Scientist: Two chains to discuss. The target is an ArsR family transcription regulator from Thermococcus sp. AMT11, possibly just one domain of it: MMVGEDTALALKKLESALTKNAHVRTQILTLLMSHPDGLTFKEIKETLKKSDESINQALQALILLGYVEKLGKQYKLKPGVRDGIFRVLWAASDELIMEMRRKGL
The starting binder is a 72-residue minibinder: SLTLKDAKRIMRKAAKLFNAAMSLFPKGSDDFKMLKKEKRKNLRKMAAIVLEQLGIDLSEDEEVNELAESDN

Folding the sequences together gives this model.
Amino acid sequence: MMVGEDTALALKKLESALTKNAHVRTQILTLLMSHPDGLTFKEIKETLKKSDESINQALQALILLGYVEKLGKQYKLKPGVRDGIFRVLWAASDELIMEMRRKGL
Amino acid sequence: SLTLKDAKRIMRKAAKLFNAAMSLFPKGSDDFKMLKKEKRKNLRKMAAIVLEQLGIDLSEDEEVNELAESDN
Repeated sequence: MMVGEDTALALKKLESALTKNAHVRTQILTLLMSHPDGLTFKEIKETLKKSDESINQALQALILLGYVEKLGKQYKLKPGVRDGIFRVLWAASDELIMEMRRKGL
Repeated sequence: SLTLKDAKRIMRKAAKLFNAAMSLFPKGSDDFKMLKKEKRKNLRKMAAIVLEQLGIDLSEDEEVNELAESDN
């Protein structure tokens, strides 16, 4: 799985979205991270209480981005996505420390 | 060279990064708590750089303390 570049882009998009509050894609990622065996569309809808259209649009976006897969009627995180998100986070946090140190030189 | 303005800008970026990652986990979960701990650690490392480079002690700075504790 190619998690590094796509995961880094997803984290940057999440950072940008903080100024506009959480959106449905972030809520679905959060939900699927706590349900590694996957959830059906009905289960996602009942938990998030969002419209069918907004949930389906978010799921299709996450599938196209490579974070989510549909297996039968269940949606789940693709293997390695969770670990990839942490790897990108650690790399990004280290880069910010390095940026501060570089400016001090 | 490093300015206090630049340092705080970078600290705000770090807090946003960690808060975005924290939002992927239920509040109160082990992962959420671990990420909040890592946020505080990252901000303390940056405050140490500011003290070393600028001689400014951020341990009682209201903005920095709010960054460390806010989930938003």
Where does the binder sit?

Colleague: Across a largely greasy, helical face of the target. One part is L11, L14, L18, L29 and M33; the other is the stretch from R82 to G104, with I85, F86, L89, W90, L96, I97 and M100 exposed. R82, R101 and K103 add positive charge, and E99 a negative one. The binder covers this with helix 1, a loop around F25 and P26, and helix 2. Structures and outcomes here are all computed; no binding has been measured.

Scientist: First step: I to W at position 10, L to N at 24, M to I at 34 and K to V at 45. I10 touches the target's L96, E99 and M100; L24 sits among L29, M33 and I85; M34 meets F86 and W90; K45 lies along I97. Would you expect these mutations to destabilise the complex?

Colleague: Yes, the complex is predicted to be strongly destabilised, so the starting design stays the best so far. The model gives no reliable placement for the variant, so new contacts can't be read. Polar N24 would suit a greasy pocket poorly, which may contribute, but four mutations came together and none can be singled out.

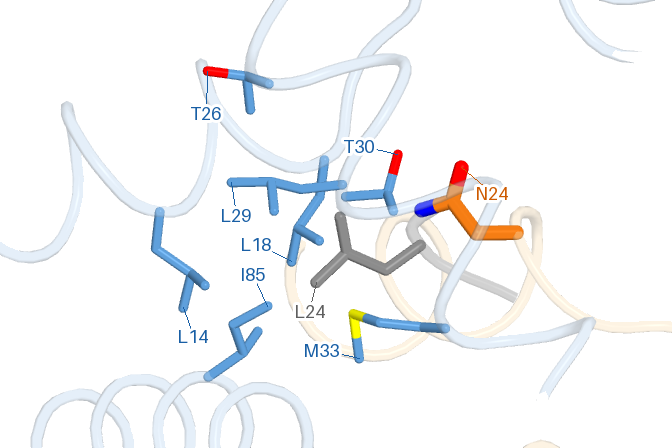
L to N at position 24, with the old side chain gray, the new one orange and target residues L14, L18, T26, L29, T30, M33 and I85 blue. Dashes in these pictures mark polar contacts in a single prediction; the description keeps to bonds found in a majority of the models.

Scientist: Next, S to A at position 1, D to P at 31, L to Q at 35 and Q to D at 53. S1 only grazes K103, D31 forms a salt bridge with R82, L35 rests on F86, and Q53 on G104. Does this give better affinity than the best design so far?

Colleague: No, much poorer affinity is predicted, and the start is kept. Again the modelled pose can't be trusted. Proline at 31 cannot keep the salt bridge to R82, a likely cost, though the other three mutations may share the blame.

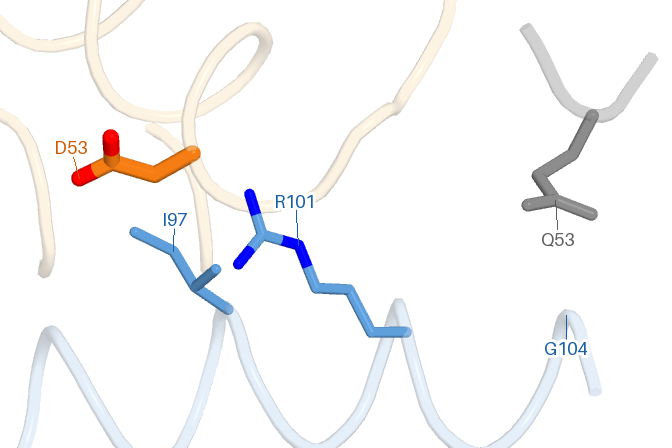
Q to D at position 53, laid onto the earlier design's pose, near target residues I97, R101 and G104.

Scientist: Now a single mutation in the loop, P to L at position 26. P26 makes only slight contact with the target's T30. Does it strengthen binding?

Colleague: No, binding is predicted to get much weaker, and the best design so far is unchanged. With no dependable pose, contacts can't explain it. Proline is rigid, so one inference is that it helps hold the loop in shape.

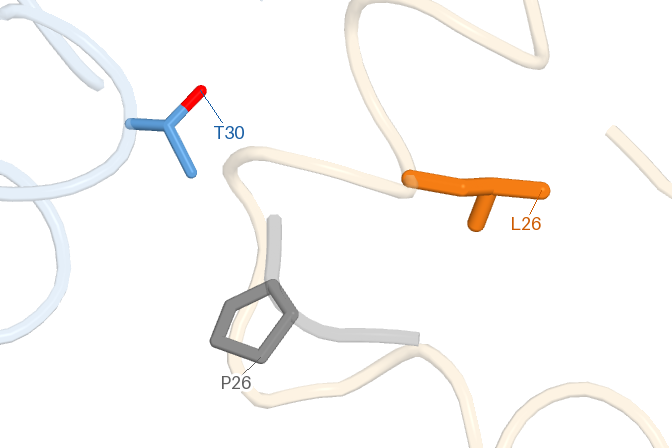
P to L at position 26, laid onto the earlier design's pose, near target residue T30.

Scientist: D to Y at position 6, on helix 1. D6 lies against K103. Would you call the result a stronger or weaker binder?

Colleague: Neither; it is predicted to be comparable, and D6 is kept. Y6 stays against K103 and gains a hydrogen bond to E99. Elsewhere L17 loses S93 and L24 loses L29, so gains and losses may roughly cancel.

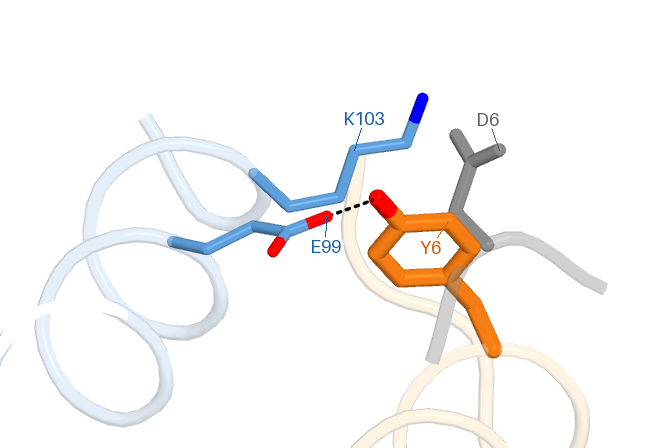
D to Y at position 6, with target residues E99 and K103.

Scientist: K to H at position 13 with L to I at 17. K13 rests on L96, while L17 covers L89, A92 and S93. How does binding shift, if at all?

Colleague: Downward, by prediction, so neither mutation is carried forward. H13 still meets L96, but I17 now touches only L11. Losing L17's cover over the L89 region is a plausible reason, though the pair was not tested apart.

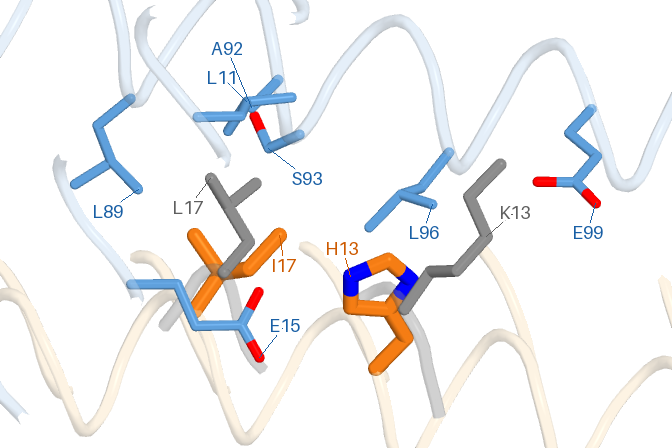
L to I at position 17 and K to H at 13, with target residues L11, E15, L89, A92, S93, L96 and E99.

Scientist: A to V at position 21, in the middle of helix 1. A21 touches only L89. Would that destabilise the complex?

Colleague: No, the complex is predicted to be stabilised, and V21 becomes part of the best design so far. V21 reaches I85 and F86 as well as L89. It was the only mutation, so the gain is its own; the larger greasy side chain probably fills space that alanine left open.

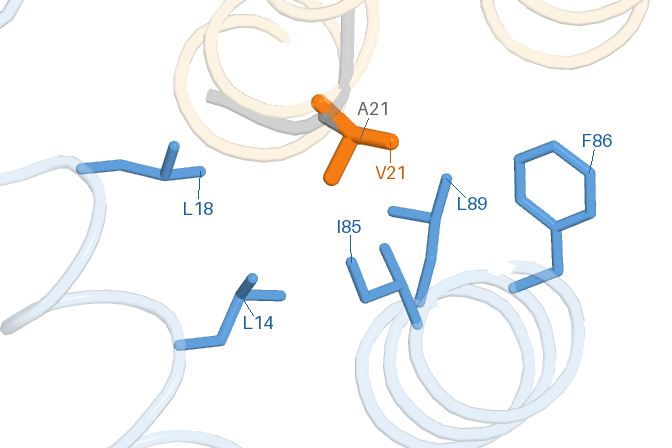
A to V at position 21, with target residues L14, L18, I85, F86 and L89.

Scientist: The next step puts V back to A at position 21, along with S to K at 23, I to E at 49 and Q to Y at 53. V21 covers I85, F86 and L89; S23 lightly meets T26 and T30; I49 lies on M100 and R101; Q53 on G104. Better affinity than the best design so far?

Colleague: No, poorer affinity is predicted, and V21 stays. A21 shrinks to slight contact with L18 and L89. K23 bonds to T30 through its backbone, E49 forms a salt bridge with R101, and Y53 adds L105. Those additions don't make up the deficit, and the smaller residue at 21 probably contributes to it.

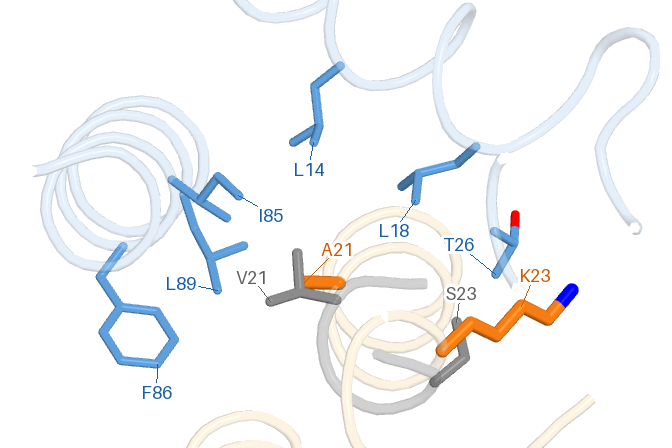
V to A at position 21 and S to K at 23, with target residues L14, L18, T26, I85, F86 and L89.

Scientist: L to E at position 24, alone. L24 now sits among L18, L29 and I85. Does it strengthen binding?

Colleague: No, binding is predicted to get weaker, and L24 is retained. E24 gives up all three greasy neighbours for T30, plus a backbone hydrogen bond to S34. A charged side chain is likely costly in such an oily spot.

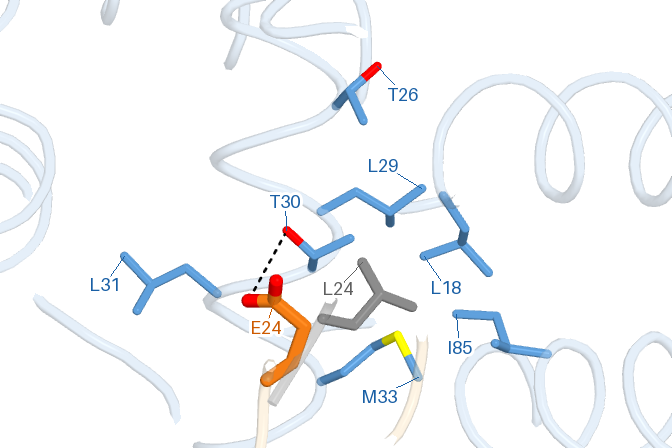
L to E at position 24, with target residues L18, T26, L29, T30, L31, M33 and I85.

Scientist: On helix 2, E to R at position 38 and N to W at 42. E38 lies on W90, and N42 only brushes S93 and I97. Stronger or weaker?

Colleague: Stronger, by prediction, and both are carried forward. R38 keeps W90. W42 covers S93, L96 and I97, and its side chain hydrogen-bonds to the backbone of S93. The broad aromatic ring probably suits this greasy patch, but the step alone can't divide credit between the two.

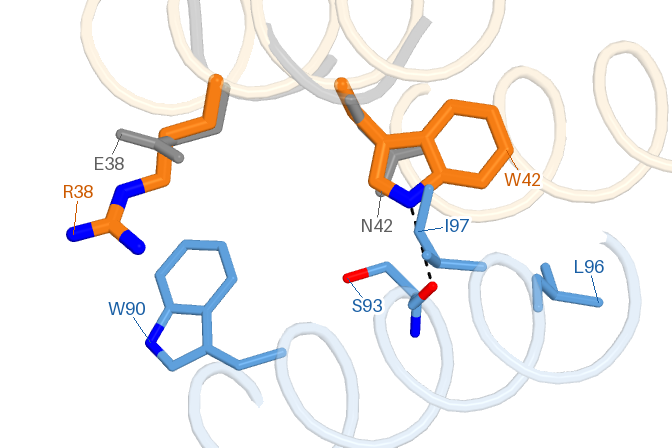
N to W at position 42 and E to R at 38, with target residues W90, S93, L96 and I97.

Scientist: A to H at position 14, R to K at 44, Q to V at 53 and E to P at 62. A14 slightly touches L96, and Q53 grazes M100, R101 and G104; R44 and E62 have no steady contact. How does binding shift?

Colleague: Upward, by prediction, and all four join the best design so far. H14 now meets A92, S93 and L96, with a hydrogen bond to S93; V53 rests on G104. K44 and P62 still touch nothing steadily. H14's new contacts are a likely source of the gain, though this isn't isolated. R9 loses its salt bridge with E99.

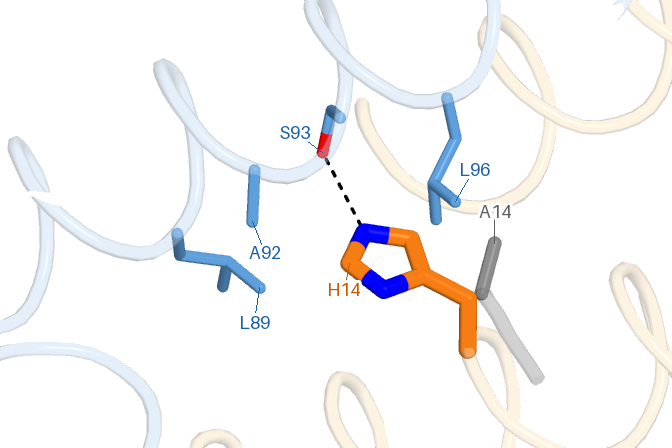
A to H at position 14, with target residues L89, A92, S93 and L96.

Scientist: I to K at position 49. I49 lies across I97, M100 and R101. Would that destabilise the complex?

Colleague: Yes, strongly, by prediction, so I49 stays. K49 leaves all three and settles on L105, with a side-chain hydrogen bond to its backbone. Swapping a greasy side chain for a charged one beside I97 and M100 is probably expensive.

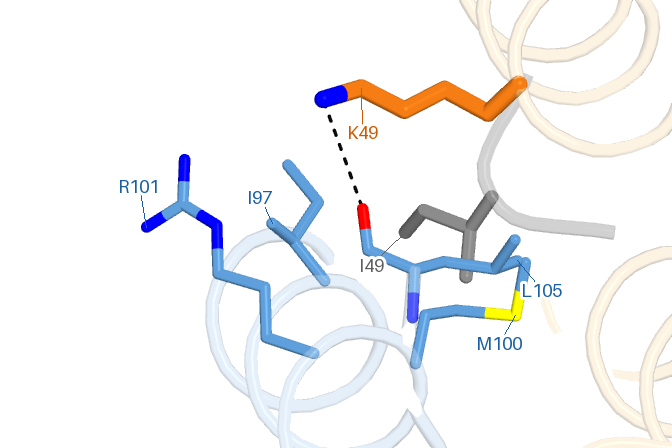
I to K at position 49, with target residues I97, M100, R101 and L105.

Scientist: W to E at position 42. W42 covers S93, L96 and I97 and bonds to the S93 backbone. Better affinity than the best design so far?

Colleague: No, poorer affinity is predicted, and W42 remains. E42 keeps only I97, and H14 loses its listed packing too, while D6 and R9 gain salt bridges with K103 and E99. As a lone mutation, it shows that the tryptophan matters here, probably through its large greasy surface.

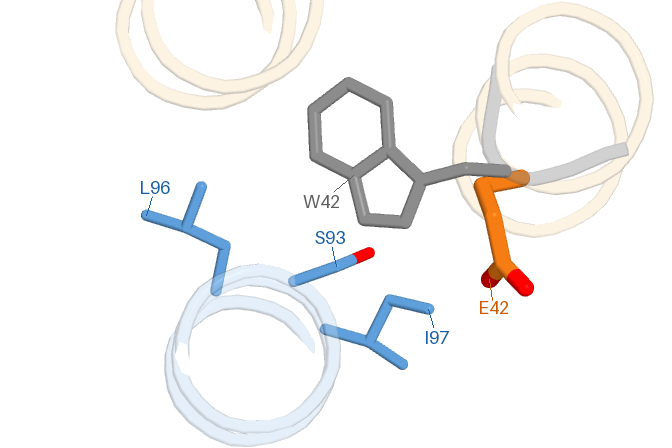
W to E at position 42, with target residues S93, L96 and I97.

Scientist: L to R at position 2 and M to E at 34. L2 touches M100 and K103; M34 touches F86 and W90. Does this strengthen binding?

Colleague: No, binding is predicted to get weaker, and the design is unchanged. Neither new residue holds a steady contact. Charge probably suits these greasy neighbours badly, and R2 would also face K103's like charge, but the two effects can't be separated.

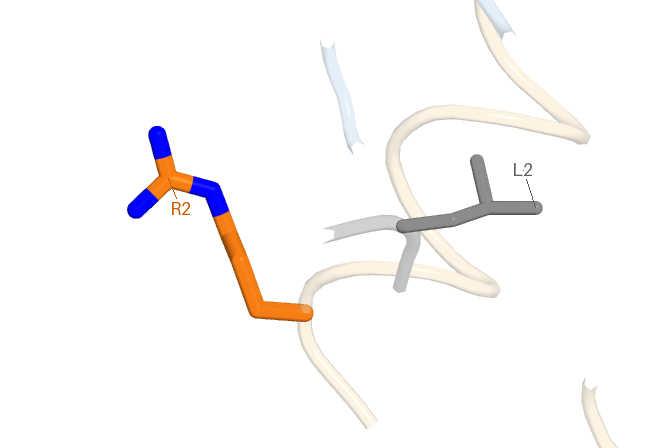
L to R at position 2, with the old binder laid onto the new pose and no target residue close enough to be drawn.

Scientist: Four on helix 1: I to V at position 10, H to Q at 14, F to K at 18 and A to L at 20. I10 meets L96; H14 meets A92, S93 and L96; F18 lies on L89 and W90; A20 on L18. Stronger or weaker?

Colleague: Much weaker, by prediction, and none is kept. Yet many contacts survive: V10 adds M100, Q14 keeps its S93 bond but loses A92, K18 holds L89 and W90 and bonds to S93, and L20 stays on L18. The contacts don't account for so large a drop. Replacing aromatic F18 with a charged residue is one suspect.

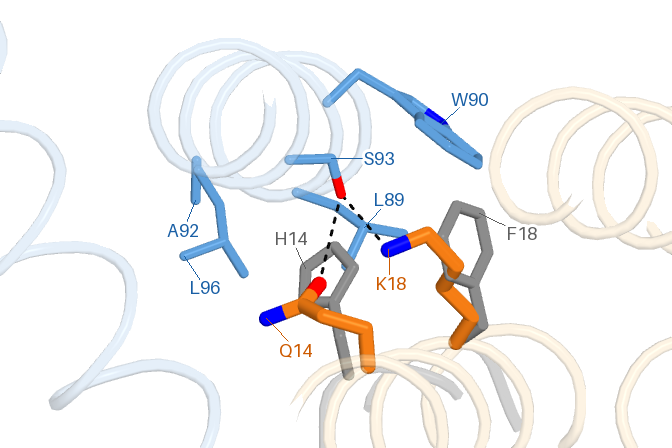
H to Q at position 14 and F to K at 18, with target residues L89, W90, A92, S93 and L96.

Scientist: L to F at position 24 and R to Y at 38. L24 touches L18 and L29, and R38 lies on W90. How does binding shift?

Colleague: Far downward, by prediction, so L24 and R38 stay. F24 actually gains T26 and M33, and Y38 keeps W90, so contacts don't explain it. The bulkier ring may crowd the pocket, but that is a guess, and Y38 may share the blame.

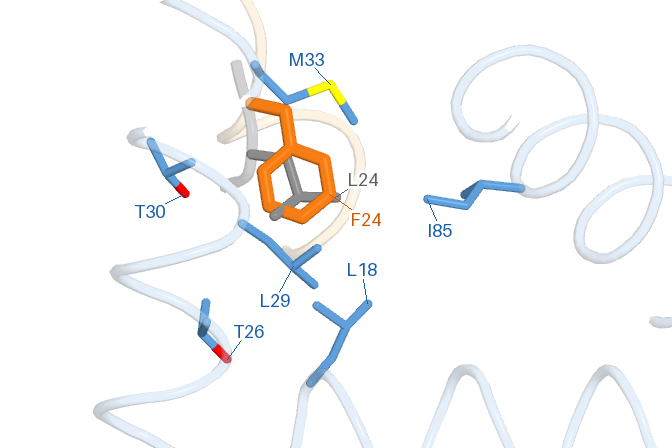
L to F at position 24, with target residues L18, T26, L29, T30, M33 and I85.

Scientist: F to L at position 25, in the loop. F25 touches M33, R82 and F86. Would that destabilise the complex?

Colleague: Yes, strongly, by prediction, and F25 is kept. L25 reaches only F86. The smaller side chain, without an aromatic ring, probably can't span the same neighbours.

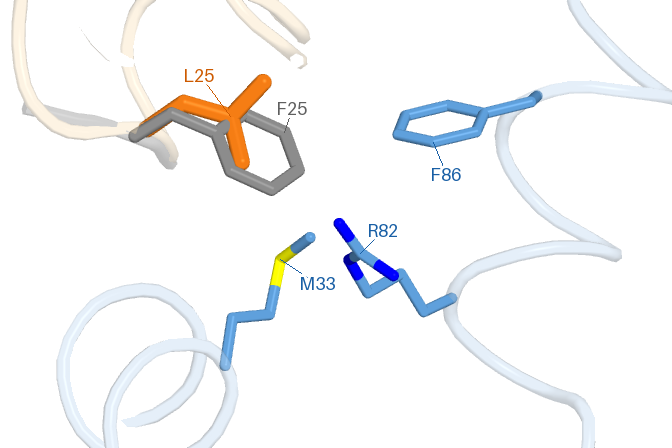
F to L at position 25, with target residues M33, R82 and F86.

Scientist: So which design comes out on top?

Colleague: The one from the step that brought in H14, K44, V53 and P62, on top of V21, R38 and W42. It is predicted to be far better than the start. Its sequence: SLTLKDAKRIMRKHAKLFNAVMSLFPKGSDDFKMLKKRKRKWLKKMAAIVLEVLGIDLSEDPEVNELAESDN

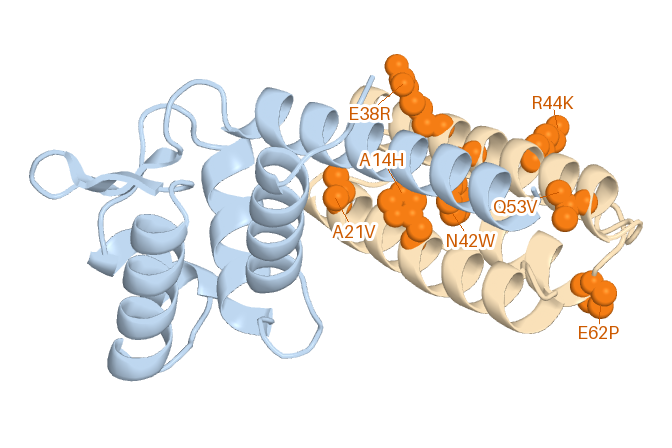
The whole final complex, with the target pale blue, the binder pale orange and the side chains that differ from the start as orange spheres.

Scientist: What does this target want from a binder, then?

Colleague: Mostly well-fitted greasy side chains. On helix 1, the predictions favor valine over alanine at 21, against I85, F86 and L89, and leucine at 24: glutamate alone loses there, while asparagine and phenylalanine fail only in company. In the loop, keep F25 and P26; each fails when swapped for leucine. On helix 2, they favor tryptophan at 42, over S93, L96 and I97, and isoleucine at 49, where lysine alone is very costly and glutamate fails among other mutations.

Less certain, because changes came together: histidine at 14, leucine at 2 and 17, phenylalanine at 18, methionine at 34, and D31 for its salt bridge with R82. Position 6 tolerates tyrosine about as well as aspartate. Avoid putting charge into the greasy patches, and don't trust contact gains alone: a new salt bridge or a bigger ring can still accompany a worse prediction.